User: Which surface of the target does this nanobody cover? The target is a Smr/MutS family protein from Mahella, possibly a single domain of it.

Target: MPEIDLHPEFVDFEDAEYELRDFIRRCRNQRNVKKVRIIHGFGNGSMERLVRQVIEEEGYSAGDYHYDWDNWGATILHL

Starting nanobody: QVQLQESGGGLVQAGGSLRLSCAASGHTFSILRMGWFRQAPGKEREFVGAIEWSDGSTSYADSVKDRFTISRDNAKNTVYLEMNNLKPEDTAVYYCAAIVLPVLDDGSPVEELYWGQGTQVTVSS

Predicted starting complex, target first:
């Protein structure tokens, strides 16, 4: 399962948005990739909200994503 | 929308026991998972353990396995952490966390993560 780490200490929000959108689009075009992990951390929730916003802008709905059972600071997106 | 209230923290001698409680309240939600995290001074918040609400299955961090037990009371929307054989290394602020599904009119299943304010556990040597 491909993953991206958007840990805020190394990425500003504009860069995170660009990298996440590019990551989703690249993975969506790969035949054998069914789901991805997006690490956003716990923080004040700003990165998590950005992740949800980008996911929805890319055409996914609330039923397509959920928290990772093994890392509650991550979201699993079903492509 | 969902509020988590921890209780039961305090000061205890090494080798002692404590039981933490966390009650979830608010309007119209279903609990998927509840769990416990802790944060010692100068360290990142770490996973302690969690319980799946549907079947009661549990998972624990290796550092607390066999010493800590998580249980639940479905009727009270409450999770418990029974901590035994406490060590000074267990000293931390303990946070309750819950992953829930709010009941929405359109039926969209959006998972939400909520945190309590934390309760201090101090283990003296």
């Amino acid at each position: 399962m491909p993953e991206i780490d958007l840990h805020p200490e190394f990425v500003d929000f504009e860069d995170a948005e660009y990298e996440l959108r590019d990551f989703i689009r690249r993975c969506r075009n790969q035949r054998n990739v069914k789901k991805v992990r997006i690490i956003h951390g716990f923080g004040n929730g700003s990165m998590e909200r950005l992740v949800r916003q980008v996911i929805e802008e890319e055409g996914y709905s609330a039923g397509d994503y959920h928290y990772d059972w093994d890392n509650w600071g991550a979201t699993i997106l079903h492509l | 929308q969902v509020q988590l209230q921890e209780s039961g923290g305090g000061l205890v001698q090494a080798g002692g026991s404590l039981r933490l409680s966390c009650a979830a309240s608010g309007h119209t939600f279903s609990i998927l998972r509840m769990g416990w995290f802790r944060q010692a001074p100068g360290k990142e918040r770490e996973f302690v353990g969690a319980i799946e609400w549907s079947d009661g299955s549990t998972s624990y961090a290796d550092s607390v396995k066999d010493r800590f037990t998580i249980s639940r009371d479905n009727a009270k929307n409450t999770v418990y952490l029974e901590m035994n054989n406490l060590k000074p290394e267990d000293t931390a602020v303990y946070y309750c966390a819950a992953i829930v599904l709010p009941v929405l009119d359109d039926g969209s299943p959006v998972e939400e993560l909520y945190w309590g304010q934390g309760t201090q556990v101090t283990v003296s040597s």

Reply: It covers an aromatic patch formed by the target's Phe42, Tyr67, Trp69 and Trp72, along with nearby Arg52 and the stretch from Ser61 to His66. All structures and binding effects here are predictions from computer models, not measurements. Nanobody numbering is sequential, and every swap is in the nanobody.

User: Is Ala50Leu with Leu113Trp better, worse or the same for binding?

Reply: CDR2's Ala50 rests against target Trp69 and Trp72, while CDR3's Leu113 meets Phe42, Tyr67 and Trp72. The pair is predicted to be far worse, with no reliable pose. Either larger side chain may crowd the patch.

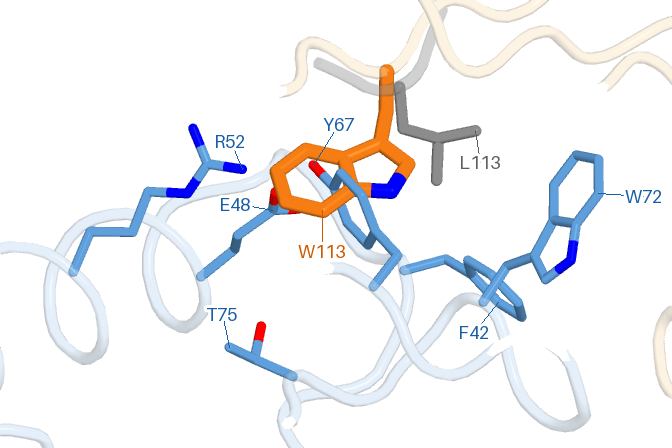
Leu113Trp overlaid on the parent's pose near Phe42, Tyr67 and Trp72, with the old side chain gray, the new orange and target residues blue. In every panel, a dashed line is a polar contact in that particular model; the discussion ignores those that don't recur across predictions.

User: How does Ser108Glu change affinity?

Reply: Ser108, in CDR3, grazes target Ala62. Predicted affinity rises. Glutamate lies against Ala62, perhaps thanks to its longer reach, and nanobody Val110 gains contact with target Tyr65. This becomes the parent sequence, the best so far and the base for the next step.

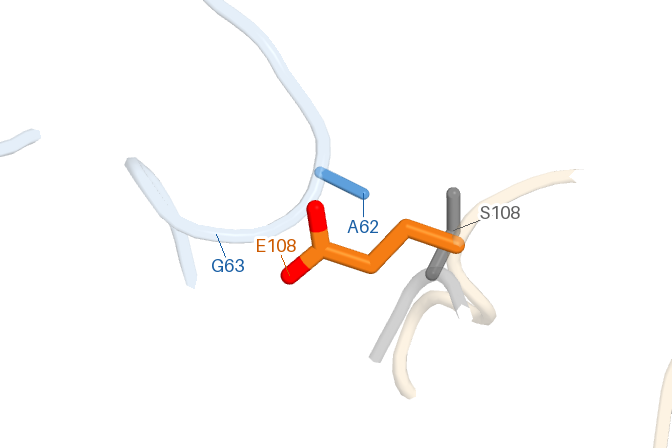
Ser108Glu beside target Ala62 and Gly63.

User: Could Arg33Gly with Glu52Asp give a tighter hold?

Reply: CDR1's Arg33 leans on target Trp69 and Trp72, and CDR2's Glu52 brushes Trp69. Yes, the modelled hold is tighter, and both swaps carry forward. Gly33 and Asp52 make only faint contact, but nanobody Ile99 now reaches Trp69. Together, the smaller residues may let that ring settle in.

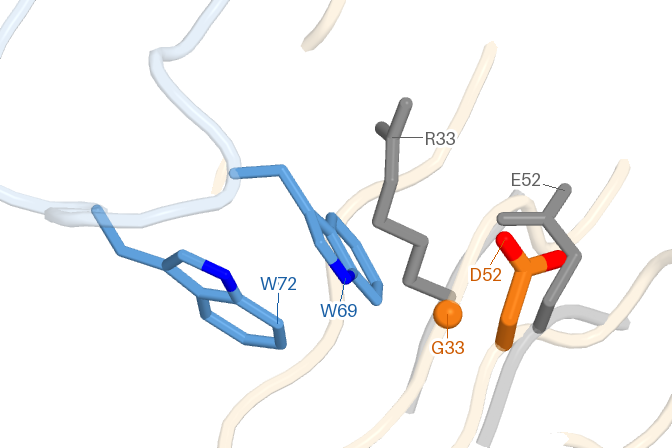
Arg33Gly and Glu52Asp with target Trp69 and Trp72.

User: I only have budget for variants that improve binding. Does Val110Leu qualify?

Reply: Val110, in CDR3, sits against target Ala62 and Tyr65. The swap doesn't qualify, as predicted binding drops sharply. Leucine keeps those contacts and adds target Arg52, so its extra length may be a poor fit.

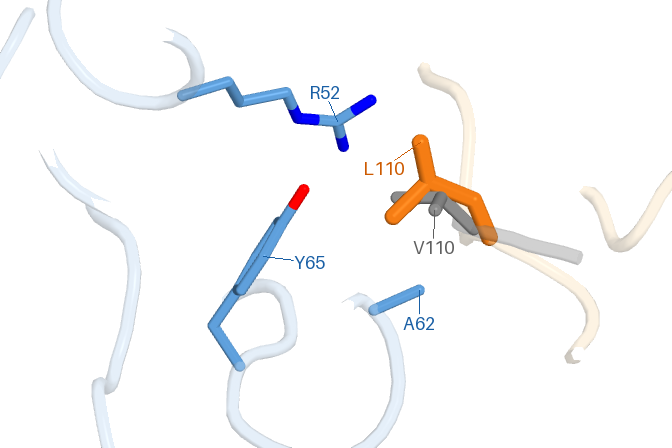
Val110Leu among target Arg52, Ala62 and Tyr65.

User: Is Pro109Leu better, worse or the same?

Reply: CDR3's Pro109 now only skims target Ala62. The prediction is worse. Leucine skims it too, but nanobody Val110 loses target Tyr65, suggesting a shift in the loop.

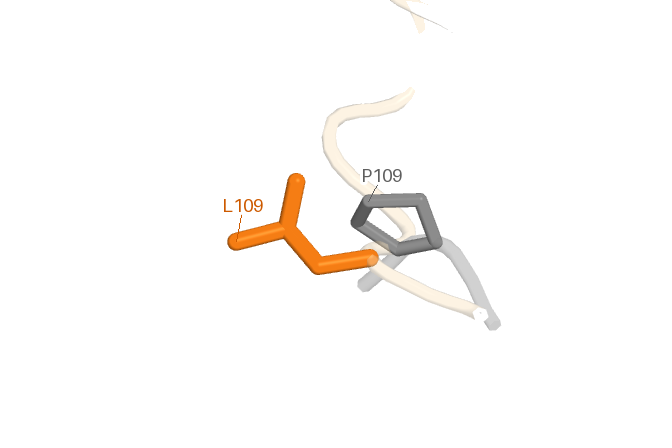
Pro109Leu, with no target residue close enough to draw.

User: Describe the affinity change from Val103Pro.

Reply: Val103, in CDR3, has no lasting target contact. Predicted affinity falls. Proline has none either, so contacts don't explain this, though its ring might restrict the loop's shape.

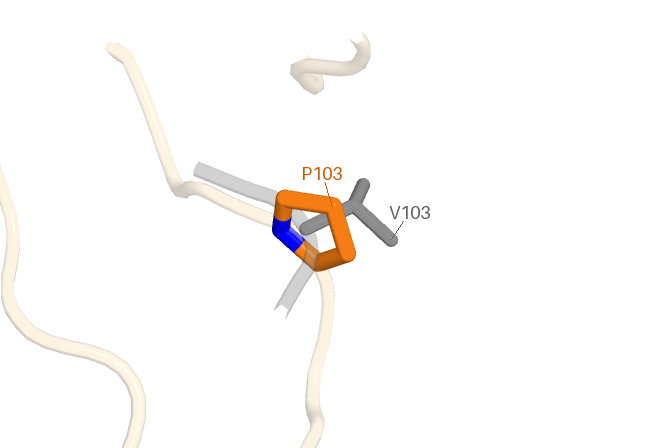
Val103Pro, with no target residue in range.

User: Could Thr28Asn tighten the hold?

Reply: Thr28, in CDR1, makes no consistent contact with the target. No, the predicted hold stays similar, probably because asparagine also stays clear. The parent sequence keeps threonine.

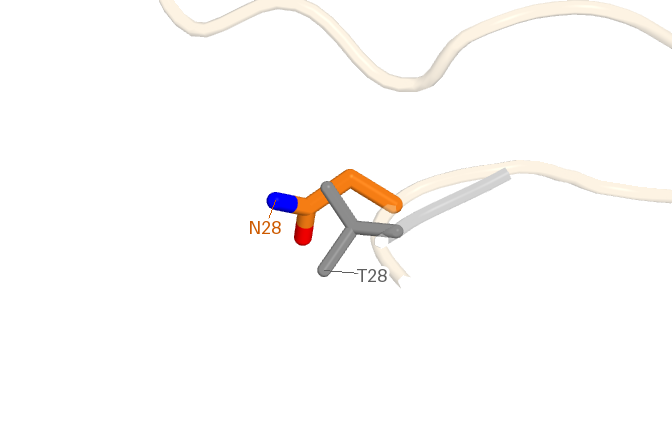
Thr28Asn, with no target residue nearby.

User: Does Leu32Tyr with Glu108Asp earn a place in my budget?

Reply: CDR1's Leu32 brushes target Trp69, and Glu108 now lightly touches Ser61, Ala62 and Gly63. It doesn't, since computed binding goes down. Both replacements keep those light contacts, and nanobody Asp52 moves against Trp69, leaving the cause unclear.

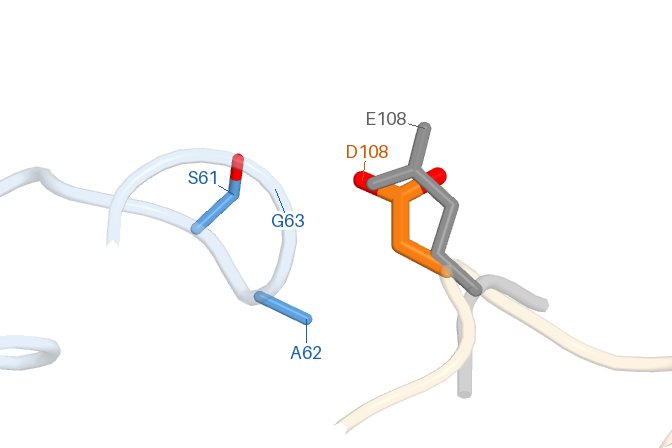
Glu108Asp beside target Ser61, Ala62 and Gly63.

User: How does Ile99Lys with Glu112Ile compare with the parent sequence?

Reply: In CDR3, Ile99 nestles among target Tyr67, Trp69 and Trp72, while Glu112 grazes Tyr67. It is predicted to be far worse, and no dependable pose emerges. Burying lysine's charge could be costly, but losing the glutamate may also matter.

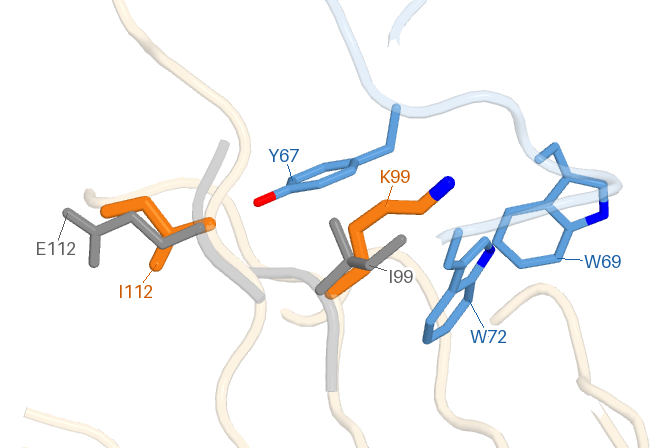
Ile99Lys and Glu112Ile with target Tyr67, Trp69 and Trp72.

User: What do Ile99Met and Val110Ile together do to affinity?

Reply: Ile99 touches those same rings, and Val110 touches target Ala62 and Tyr65. Predicted affinity falls. Methionine keeps the ring contacts and nanobody Asp52 gains Trp69, but Ile110 loses Tyr65. Both swaps stay hydrophobic, so shape may be the issue at either site.

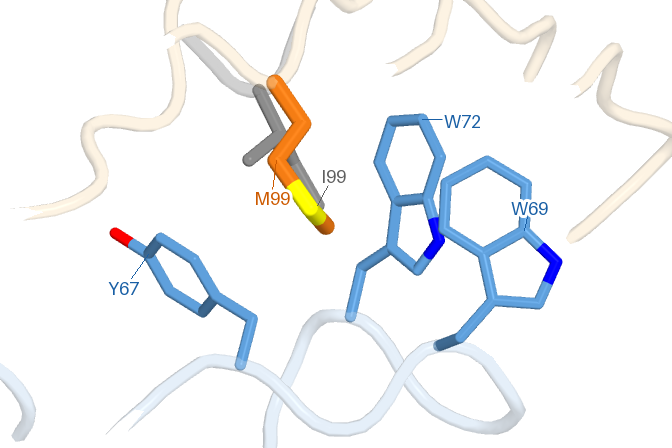
Ile99Met against target Tyr67, Trp69 and Trp72.

User: Could Pro102Leu with Pro109Leu strengthen the grip?

Reply: In CDR3, Pro102 has no regular target contact and Pro109 skims target Ala62. Yes, the predicted grip is tighter, making this the parent sequence. Leu102 stays clear, and Leu109 brushes Ala62 and Gly63. Nanobody Glu108 gains hydrogen bonds to target Ser61 and the Ala62 backbone, while nanobody Asp52 settles against Trp69. Pro109Leu alone fared worse, so the loop may need both changes to rearrange, although Pro102Leu alone is untested.

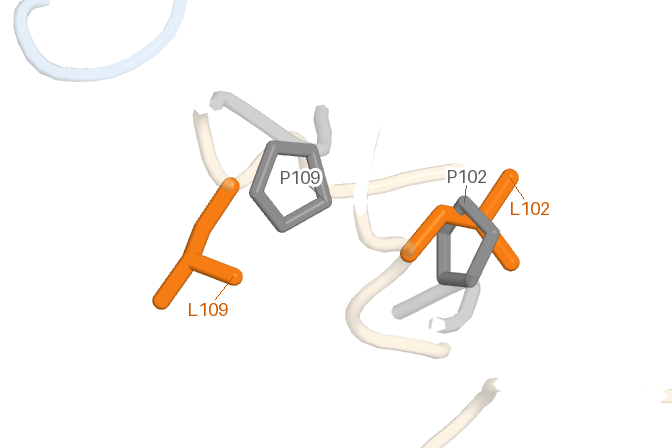
Pro109Leu and Pro102Leu, with no target residue close enough to show.

User: Is Glu111His worth paying for?

Reply: CDR3's Glu111 lies against target His66 and Tyr67. Its backbone hydrogen-bonds to target Arg52, and its side chain to the Tyr67 backbone. No, predicted binding falls steeply. Histidine keeps everything except the bond to Tyr67, which suggests that the carboxylate is an important anchor.

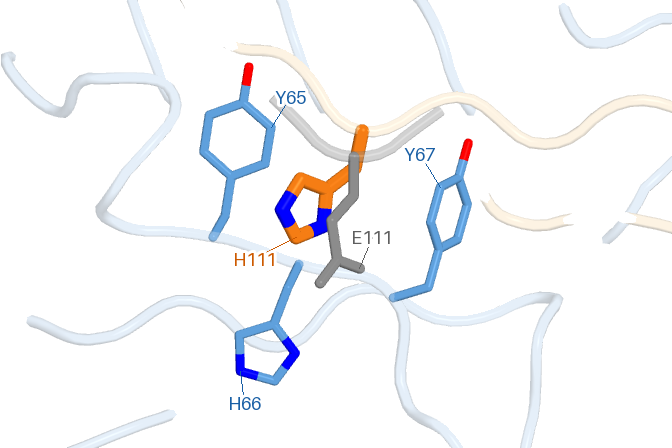
Glu111His beside target Tyr65, His66 and Tyr67.

User: Is Leu32Tyr with Glu111Val better, worse or the same?

Reply: Leu32 grazes target Trp69, and Glu111 makes the bonds just described. It is far worse in the predictions, with no trustworthy pose. Valine's side chain cannot hydrogen-bond, which fits the histidine result, though Tyr32 may contribute.

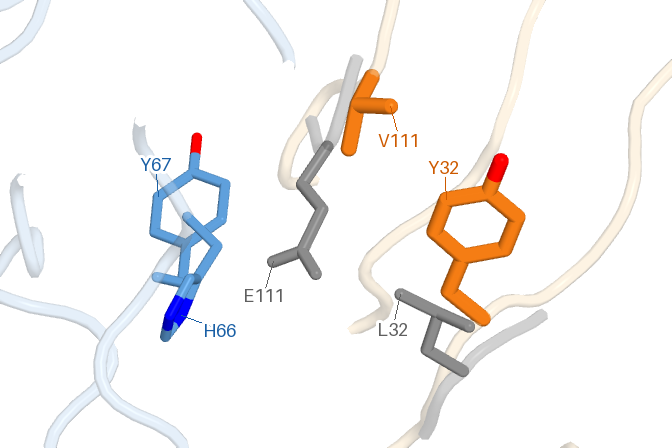
Glu111Val and Leu32Tyr with target His66 and Tyr67.

User: How does Thr28Asn affect affinity in the current parent sequence?

Reply: Thr28 still has no lasting target contact. Predicted affinity holds steady, and the swap is left out. Asparagine stays clear, while nanobody Glu108 loses hydrogen bonds to target Ser61 and the Gly63 backbone, hinting that they add little.

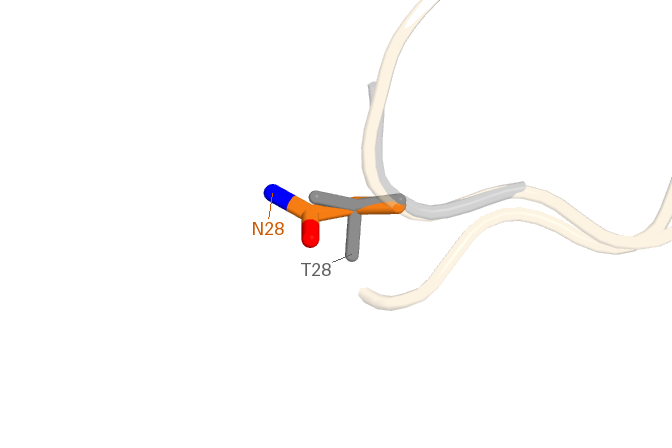
Thr28Asn, again with no target residue in range.

User: Could Ala97Val with Leu113Trp hold the target more tightly?

Reply: CDR3's Ala97 touches target Trp72. Leu113 meets Phe42, Tyr67 and Trp72, and its backbone hydrogen-bonds to Tyr67. No, the predicted hold is much looser, with no convincing pose. Added bulk around Trp72 is a plausible cause, from either swap.

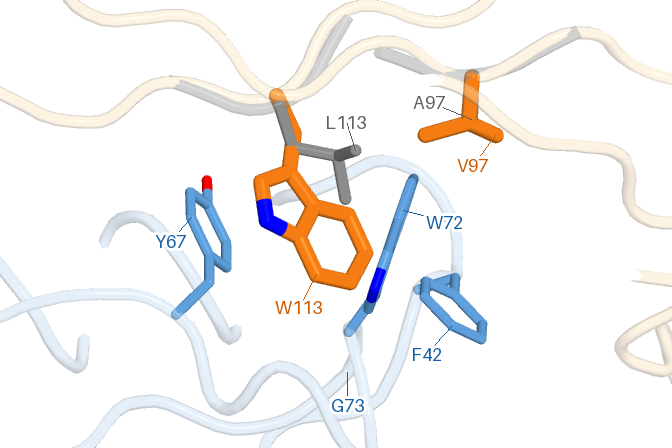
Leu113Trp and Ala97Val overlaid on the parent's pose near target Phe42, Tyr67 and Trp72.

User: Does Ile99Arg with Leu113Phe qualify for my budget?

Reply: Ile99 and Leu113 together cover target Phe42, Tyr67, Trp69 and Trp72. It doesn't: expected binding plunges, and the pose is uncertain. This echoes the earlier steps with charge at 99 or a ring at 113, without isolating either.

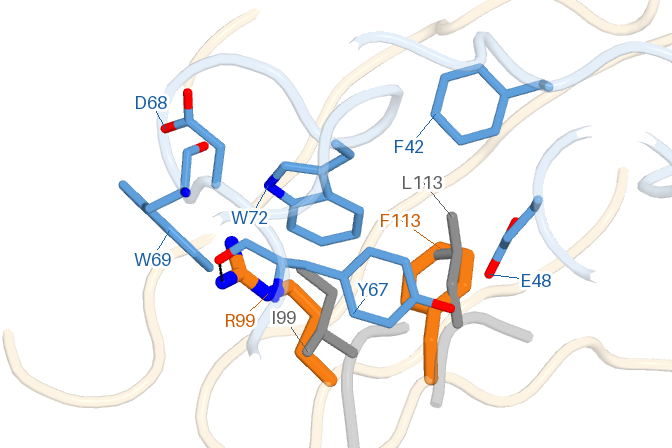
Ile99Arg and Leu113Phe with target Phe42, Tyr67, Trp69 and Trp72.

User: Is Glu112Tyr better, worse or the same?

Reply: Glu112 now forms a salt bridge with target Arg52. The variant is predicted to be worse. Tyrosine rests against the arginine, and nanobody Asp52 loses target Trp69. The missing charge pairing is the likely reason.

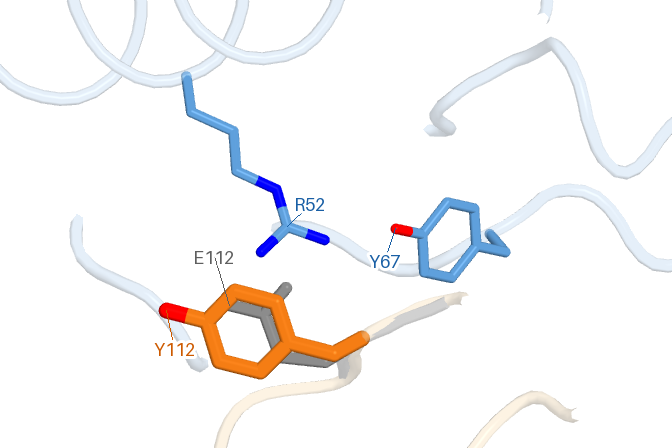
Glu112Tyr near target Arg52 and Tyr67.

User: Describe the affinity change from Glu108Ser.

Reply: Glu108 lies against target Ala62 and hydrogen-bonds to Ser61 and the backbones of Ala62 and Gly63. Predicted affinity holds steady, so the parent sequence stands. Serine makes no lasting contact, suggesting that glutamate's earlier benefit depends on the surrounding sequence.

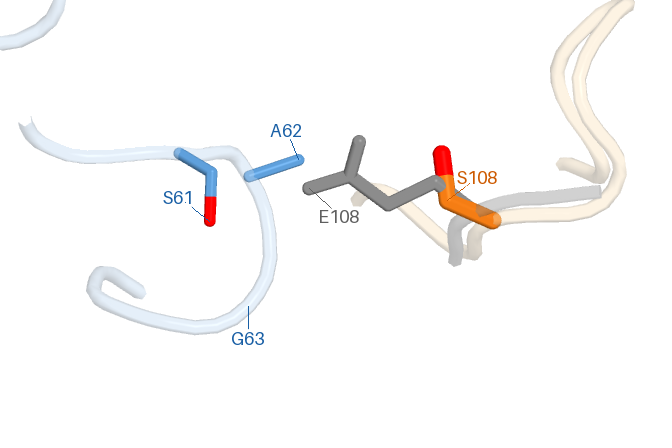
Glu108Ser beside target Ser61, Ala62 and Gly63.

User: Which design is best overall, and what does this target want?

Reply: The best carries Arg33Gly, Glu52Asp, Pro102Leu, Ser108Glu and Pro109Leu. It is predicted to bind far better than the start, with a confidently modelled interface.

Final nanobody: QVQLQESGGGLVQAGGSLRLSCAASGHTFSILGMGWFRQAPGKEREFVGAIDWSDGSTSYADSVKDRFTISRDNAKNTVYLEMNNLKPEDTAVYYCAAIVLLVLDDGELVEELYWGQGTQVTVSS

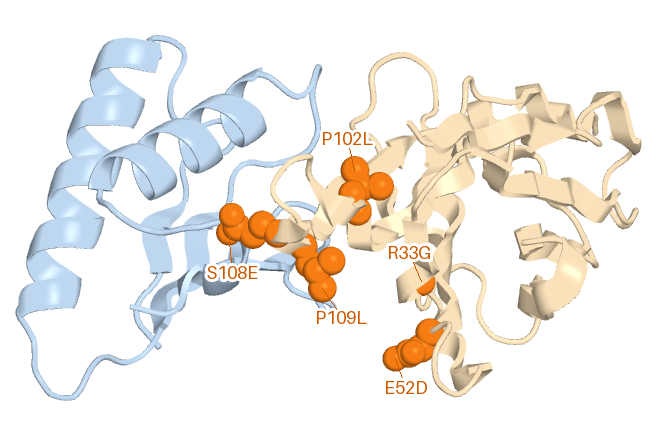
The final complex, with the target pale blue, the nanobody pale orange and the changed side chains as orange spheres.

The predictions favor hydrophobic cover for the target's aromatic patch: nanobody Ile99 and Leu113, small alanines at 50 and 97, and framework Phe37 and Trp115 against target Phe42. Beside the patch, they favor Glu111 bonding to the target's Tyr67 backbone, Glu112 pairing with target Arg52, and compact Val110 against target Ala62. Nanobody Gly33 with Asp52, and Leu102 with Leu109, help as pairs, while position 108 finally accepts glutamate or serine.

They argue against replacing Glu111 or Glu112, enlarging Val110 or putting proline at 103. On evidence from paired swaps only, they also disfavor positive charge at 99 and extra bulk at 50, 97 or 113.